# Side-chain chemistry at the surface of an actinomycete thioesterase

A site made mostly of loops poses an awkward chemical problem. Oily side chains lie among arginines and exposed backbone groups, so a binder must cover nonpolar surface without stranding polar atoms away from water. The target here is a thioesterase family protein from Actinomycetota, possibly one domain of it, and the binder is a helical miniprotein of 72 residues. Nothing below is measured: structures and outcomes alike are computed predictions.

Target sequence: MSTDFEHAIAVSEVADGIYRWVVPDGWQQGRGAWGGLPVGALIGSIRAAQDAAGSGHGSEHSPRLVRSVNCQIYAPVLVGVQQITVNLIRRGSAMSTWSATVIDESGAPSAQITALTGVARELTDPPPISTWSTITVPKVPHWSKIPVLSLPDFAPAFSKHIEQRLIEGIAMSGGAARALGWVQFPDQHSWSPEQVYSIVDAWWPTVLAPMTQMRPLATVNFAAHLLMDPAMMPAGEPLIFESFLLGAKDGFLSETRRLWTGDGQLVLENLQSIALIR

Starting binder sequence: NLALFLVSLAQYQDADDEFFDKANEFYEELKKGIFDEEKFIELMDRAKESDPNFTDKIAESKYDYVKKELGL

Here is the predicted structure of the unmutated complex.
């Protein structure tokens, strides 16, 4: 069963490597679509192009998962007809590099992604994860004990498609520059790559927690690294979201975000550059 | 939570600096329990000028929310 998000990012191939995407109304944050929406559509288009490229070749048995993305957002992605152009930059024996760009009807680009896809590789002598990592899942109450955040009707349109359970990081509270909670799409069952990469953007900028004066902000750069196969994630369960403001200078902010499964496996790391617009 | 009203104004990214200054000043008044309807209307008018998706229904929703949060 497709979720509303999967319908919203759905594309159709109109020529080799060229996809039509009708950006739906009701997913905006401000003038344009919430940033997670074009990220999902771009990844979906890359995956469709990769599948099409491999369909006539009989020897590749392992899927090339989208292992990392770098996304630049140039301008609002507006409601209506858009084109996504996908290019294979390089195909190696185990990894491929792709790019994709959202282009409006005037020919102007609004967002671009570069993605690395790759097969799983066995580590010959891996250290145990506990000896490699100082990163541990945050200790949080089970999601069933925390209500889904109720937002007023004037909240950004996209937020009606997201369920957040807030633990820490209340906007405009003057608190620490950290956020913590649970996130999912309504009717979530199995996790798709598009859902995982996109939902990390669902939370408001971490800097809003310590702020006492509102300033308009926009994510301008989005980098993410996938650390768990979405097919292996528990179905029907939200993810733990955590974030930290790493630094701010001259109206540019850097923050990191992480997604974890409820049982403590790291799913995705995300680094965002955020700009004060005024 | 009055902060939700203020944060919602960040979506009017094409509005000018005066809009955001006035929004923050209005928010400080709201925290003191002061609701100046003329200032609210001015903010909504400026938001409407900056965003083609702005509707009177959205303005009414914000108005009702602020009044409710203030106990009015």
């Amino acid at each position: 069963m497709s979720t509303d998000f999967e319908h919203a990012i759905a594309v159709s191939e109109v020529a080799d490597g060229i996809y039509r995407w009708v950006v739906p109304d009701g997913w905006q944050q401000g003038r344009g679509a919430w940033g997670g929406l074009p990220v999902g559509a771009l990844i979906g288009s890359i995956r469709a192009a990769q599948d099409a490229a491999g369909s006539g070749h009989g020897s590749e048995h392992s899927p090339r998962l989208v292992r990392s993305v770098n996304c630049q957002i140039y301008a609002p992605v507006l409601v209506g007809v858009q084109q996504i152009t996908v290019n294979l930059i390089r195909r190696g024996s185990a990894m491929s590099t792709w790019s994709a760009t959202v282009i409006d009807e005037s020919g102007a680009p609004s967002a671009q992604i570069t993605a690395l896809t790759g097969v799983a590789r066995e580590l010959t002598d891996p250290p145990p994860i506990s000896t490699w990592s100082t990163i541990t899942v945050p200790k949080v109450p089970h999601w069933s004990k925390i209500p889904v955040l109720s937002l007023p009707d004037f909240a950004p349109a996209f937020s009606k498609h997201i369920e957040q359970r807030l633990i820490e990081g209340i906007a405009m509270s003057g608190g620490a520059a950290r956020a913590l909670g649970w996130v999912q799409f309504p009717d979530q069952h199995s996790w798709s790559p598009e859902q995982v990469y996109s939902i990390v953007d669902a939370w408001w900028p971490t800097v809003l927690a310590p702020m006492t004066q509102m300033r308009p902000l926009a994510t301008v750069n989005f980098a993410a690294h996938l650390l768990m196969d979405p097919a292996m994630m528990p179905a029907g369960e939200p993810l733990i979201f955590e974030s930290f403001l790493l630094g701010a200078k001259d109206g540019f902010l850097s923050e990191t975000r992480r997604l974890w499964t409820g049982d403590g496996q790291l799913v995705l790391e995300n680094l965002q550059s955020i700009a004060l617009i005024r | 939570n009055l902060a939700l009203f203020l944060v919602s104004l960040a979506q009017y990214q094409d509005a000018d600096d005066e809009f955001f200054d006035k929004a923050n000043e209005f928010y400080e008044e709201l925290k003191k329990g002061i609701f100046d309807e003329e200032k609210f209307i001015e903010l909504m008018d400026r938001a409407k000028e900056s965003d083609p998706n702005f509707t009177d229904k959205i303005a009414e929703s914000k108005y009702d929310y602020v009044k409710k949060e203030l106990g009015l």

In the starting model, the binder's first helix lies against target P152, F154, M172 and M214. The following loop meets target R31, L217, I277 and R278, the second helix covers target M214 and P216, and the fourth reaches target P152 and F154. Each candidate is made from the best design so far and compared with it.

## The first helix, its adjoining loop and the third helix

With F5H in the first helix, the binder plausibly binds worse, according to the prediction. Phenylalanine and histidine both merely graze target F154, and binder L4 and Q11 actually gain contacts, with target F154 and G30 respectively. The contacts do not explain the decline, and F5 stays.

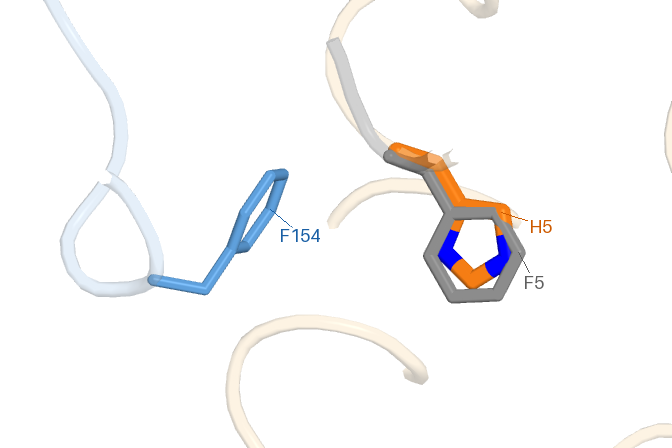
F5H beside target F154, with the old side chain gray, the new one orange and target residues blue. Here and below, any dashes link polar atoms that lie close in one sampled model; some don't hold up in repeat predictions, and the text doesn't count them.

The loop edit Q13R seems to help predicted binding. Glutamine hydrogen-bonds to the backbone of target L217, touches I277 and bonds through its own backbone to R278. Arginine keeps the first two interactions and also lies against target A218, while the backbone bond to R278 now comes from binder D14. Binder Q11 gains a hydrogen bond to the backbone of target G30. Arginine probably suits this spot because its long stem can cover nonpolar surface while it still donates a hydrogen bond. Q13R is carried forward.

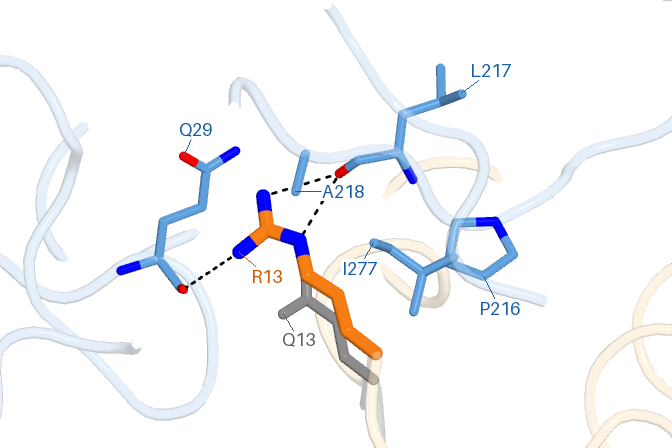
Q13R among target Q29, P216, L217, A218 and I277.

With S50E in the third helix, the binder may well bind far less avidly, the model suggests. Serine has no steady target contact, and glutamate only brushes target R31, forming no salt bridge. Binder R13 gains target P216, but binder Q11, D17 and P52 lose target P156, R278 and R31, respectively. Such scattered losses suggest that the larger, charged side chain disturbs the binder's shape or seating. The edit is dropped.

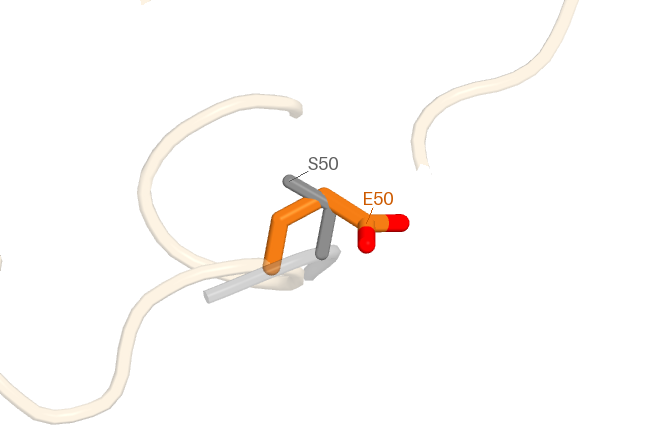
S50E, with no target residue near enough to be drawn.

## Binder side chains facing the target's M214 region

Checked in silico, the combination of A10M, A15L and E38D looks like a downgrade. In the first helix, A10 touches only target M214, whereas methionine also reaches P205, L208, P216 and L217. Loop position 15 keeps its backbone bond to target R278, and position 38 in the third helix has no steady target contact in either form. Meanwhile, binder Q11 and N53 lose their bonds to the backbone of target G30, and binder P52 leaves target R31. These losses may outweigh the added coverage, but this candidate cannot show which edit is responsible. The set is discarded.

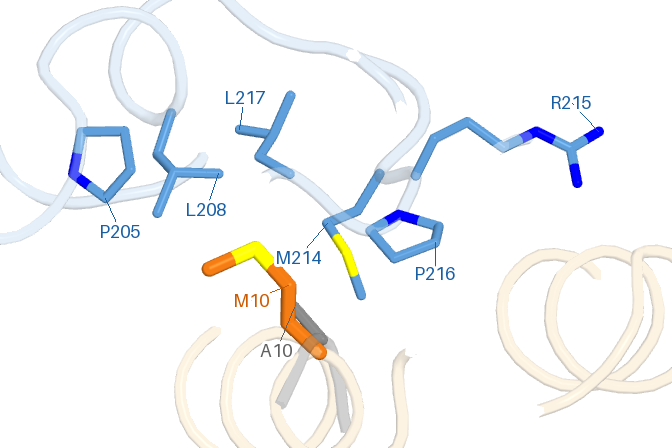
A10M among target P205, L208, M214, R215, P216 and L217.

As I read the prediction, L6F in the first helix is a loss for binding. Leucine rests on target M214, but the phenyl ring meets M172 instead. Binder V7 gains target A171, while binder A3 and L4 lose target M172 and P152, and binder D14 loses its backbone bond to target R278. A bulky, rigid ring seems to shift the helix, so L6 stays.

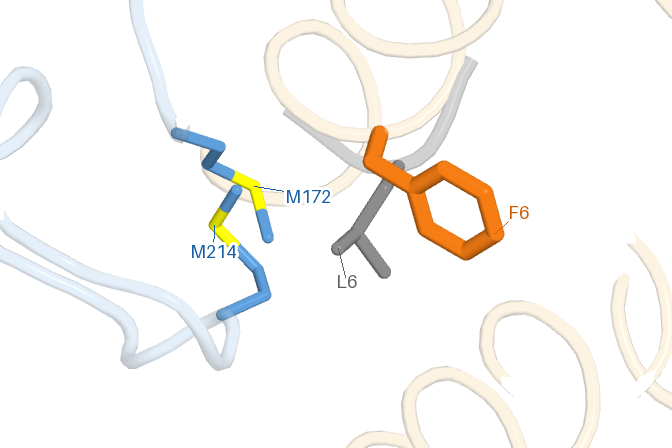
L6F with target M172 and M214.

Computationally, the binder carrying F20W in the second helix compares unfavorably with the best design so far. Phenylalanine covers target M214, P216 and R278; tryptophan keeps the first two and trades R278 for R215. Binder D21 gains a salt bridge to target R215, and binder Q11 moves its hydrogen bond from the backbone of target G30 to that of F154. However, binder A10 loses target M214 and binder R13 loses target A218. With these neighbors, the larger ring appears to unsettle nearby packing, and it is not kept.

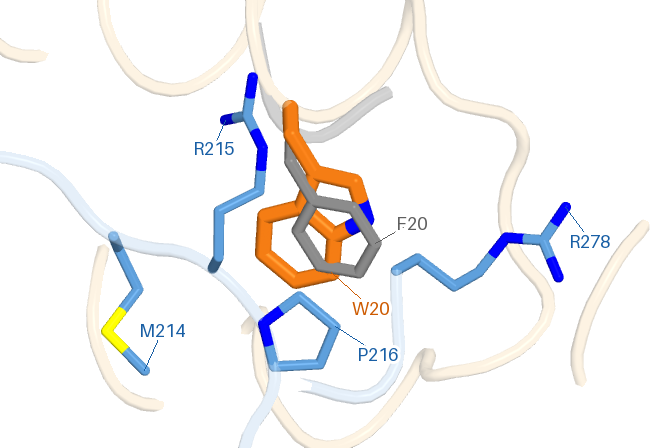
F20W against target M214, R215, P216 and R278.

With F20K, predicted binding is plausibly far worse. The candidate cannot be placed on the target reliably, so there are no new contacts to read. The edit removes a ring from target M214 and P216 and would put a positive charge near target R215 and R278. Lost hydrophobic cover and charge repulsion are both likely costs, and F20 stays.

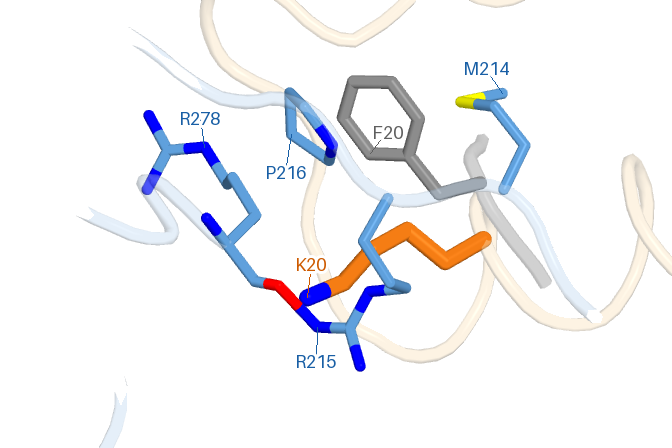
F20K, laid onto the earlier design's pose, with target M214, R215, P216 and R278.

The loop edit D16P seems not to matter for predicted binding. Aspartate and proline both only skim target R278. The acid apparently gains little from the nearby arginine, and the loop seems to accept proline's constrained backbone. The best design so far is unchanged.

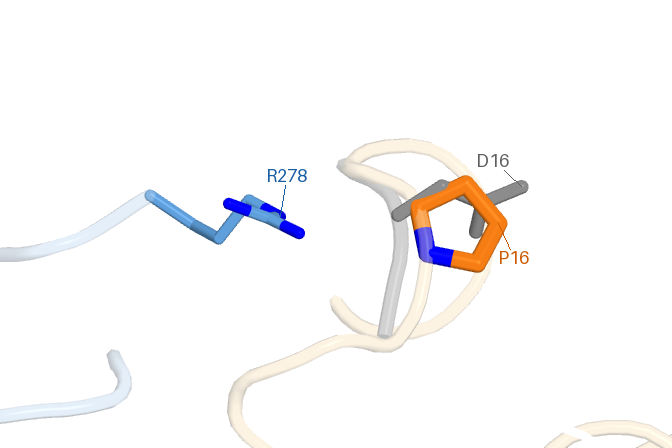
D16P near target R278.

With A10M alone, the modelled binder may well bind about as avidly as before. Methionine extends alanine's contact with target M214 to L208 and L217, while binder S61 loses target F154. More hydrophobic contact thus brings no clear benefit here, and the edit is not adopted. The result also suggests that the earlier three-edit decline involves A15L, E38D or an interplay among the edits.

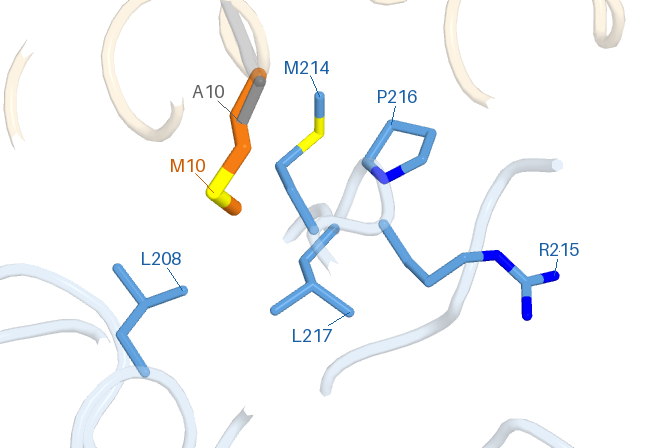
A10M with target L208, M214, R215, P216 and L217.

## The first and second helices along target F154 and M214

In silico, S8R in the first helix looks like a severe downgrade. Serine sits against target F154, whereas the arginine variant yields no trustworthy binding arrangement. A likely reading is that this close approach leaves no room for a long, charged side chain, although size and charge are not tested separately. S8 is retained.

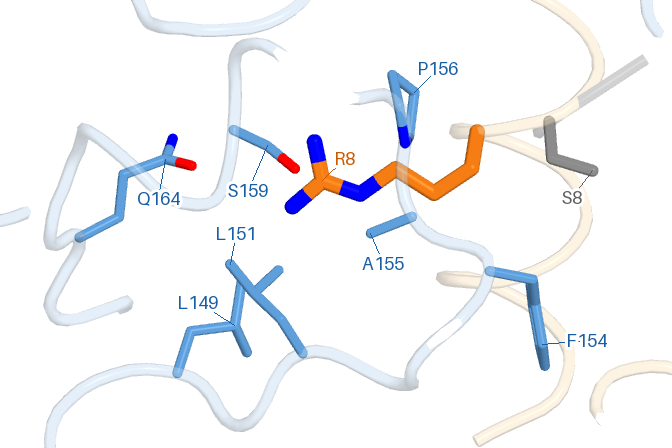
S8R amid target L149, L151, F154, A155, P156, S159 and Q164.

To my reading, L6A, A10M and F20W together are a predicted gain for binding. Alanine keeps leucine's contact with target M214, methionine spreads from M214 to L208, R215 and L217, and tryptophan covers M214 and P216 without phenylalanine's contact to R278. Binder V7, L9 and R13 gain target L208, M214 and P216, respectively. Binder A3 loses target M172, and binder D14 and D17 lose target R278.

On their own, A10M is neutral and F20W unfavorable, and L6A is never tested alone, so the credit belongs to the set. Perhaps trimming position 6 lets the two larger side chains settle around target M214, which would also fit the poor showing of L6F. All three edits are carried forward.

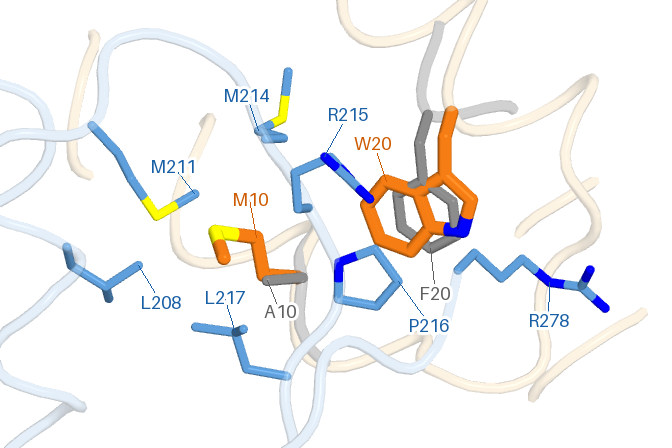
A10M and F20W with target L208, M211, M214, R215, P216, L217 and R278.

## The fourth helix and the acidic loop

The binder carrying Y65F in the fourth helix is computed to bind comparably to the best design so far. Both rings lie against target P152 and F154, suggesting that the hydroxyl adds little. Y65 stays.

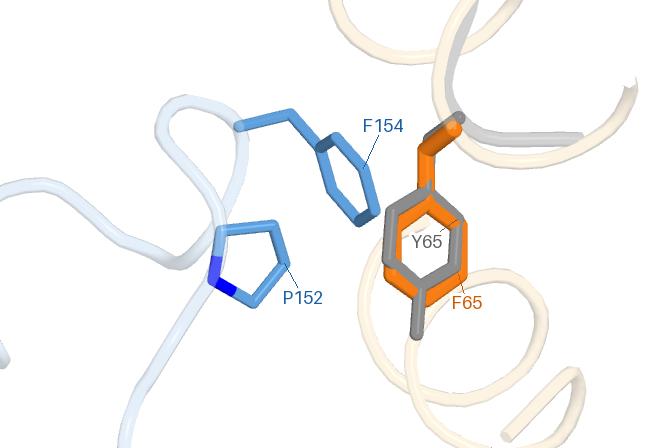
Y65F against target P152 and F154.

With the loop edit D14Q, predicted binding is plausibly about the same. Aspartate's salt bridge to target R31 gives way to simple contact from glutamine, and binder D51 also comes to touch R31. Either the bridge is worth little, as is common for pairs exposed to water, or the new contacts compensate. The edit is not kept.

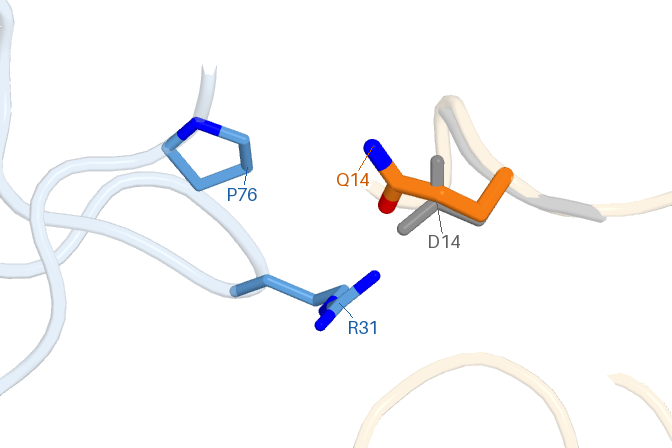
D14Q near target R31 and P76.

Tried again on the current design, D16P seems to make no real difference to predicted binding. Either residue still makes only glancing contact with target R278, so the position appears tolerant in both backgrounds. D16 remains.

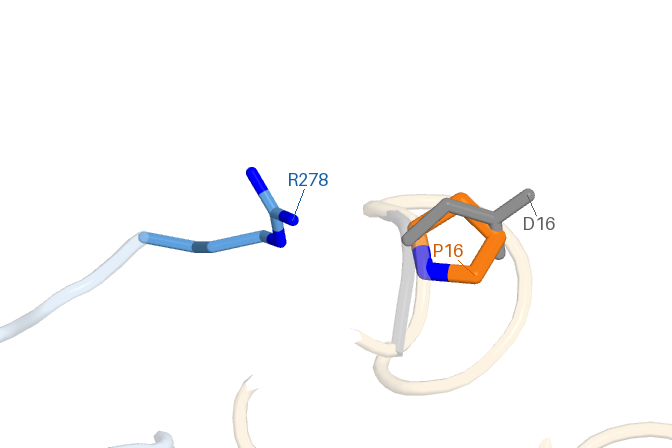
D16P beside target R278.

With D14E, the binder may well bind much as before in the model. The longer glutamate preserves the salt bridge to target R31 and also rests against that side chain. Taken with D14Q, this suggests that neither charge nor exact length is critical among these polar residues. D14 stays.

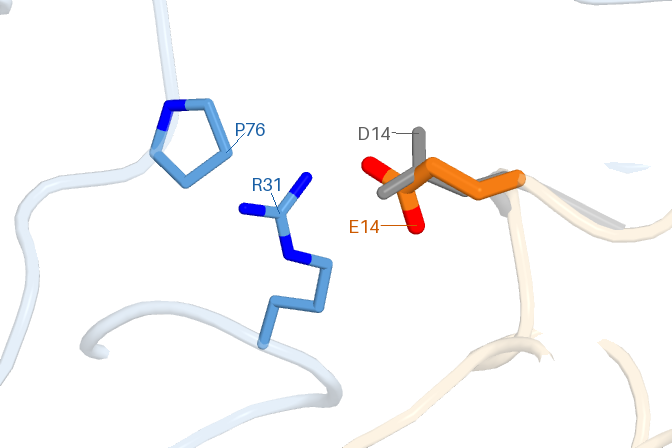
D14E near target R31 and P76.

Assessed in silico, K62M in the fourth helix looks like an upgrade. Lysine and methionine both contact target F154, but methionine offers a similarly flexible chain without a charge, probably a better partner for an aromatic ring. Binder A3, Y12 and R13 gain contacts with target M172, G30 and I277, respectively, while binder A23 and P52 lose target M214 and R31. K62M is carried forward.

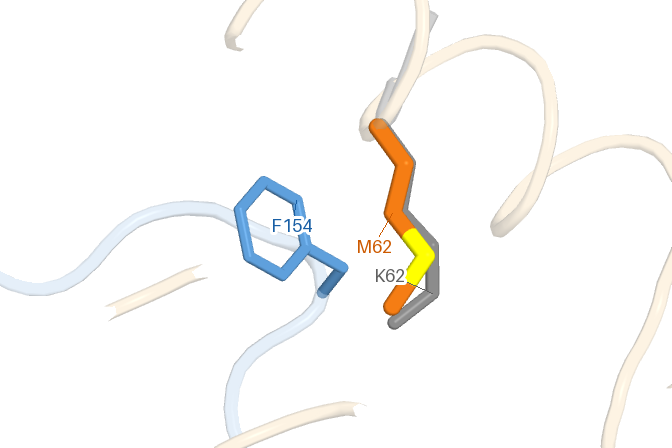
K62M against target F154.

## The assembled interface

The best design overall carries L6A, A10M, Q13R, F20W and K62M. It is predicted to bind far better than the starting design, and its interface is modelled with confidence.

Final binder sequence: NLALFAVSLMQYRDADDEFWDKANEFYEELKKGIFDEEKFIELMDRAKESDPNFTDKIAESMYDYVKKELGL

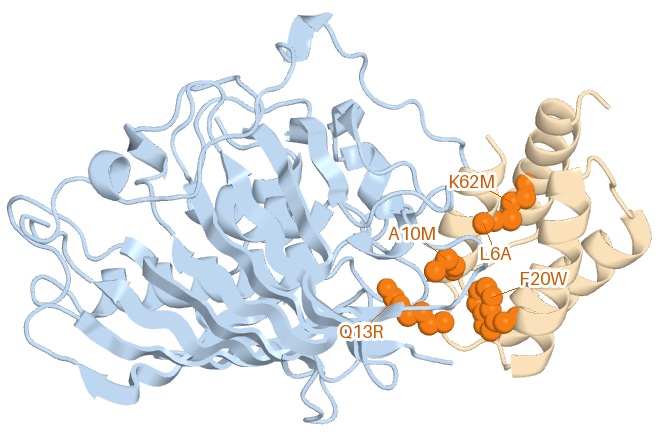
The whole final complex, with the target pale blue, the binder pale orange and side chains that differ from the start as orange spheres.

## What the target asks of a binder

The predictions favor hydrophobic cover over two target patches. Around target L208, M214 and P216, they favor a small residue at binder position 6, methionine at 10 and tryptophan at 20, adopted as a set; with L6 and A10, phenylalanine does better at 20. Around target P152 and F154, they favor a small serine at binder position 8, uncharged methionine at 62 and either tested aromatic ring at 65.

Polar contacts in the final model go largely to the target's backbone. Arginine is favored at binder position 13, where it bonds to target L217, while binder Q11 and N53 bond to target G30 and binder N24 to target M214. Binder position 14 accepts aspartate, glutamate or glutamine, and position 16 accepts proline.

The predictions weigh most heavily against introducing arginine at binder position 8, lysine at 20 or glutamate at 50, and also disfavor histidine at 5 and phenylalanine at 6. Overall, they favor side chains whose sizes fit together, since extra contacts or a salt bridge alone do not reliably improve predicted binding.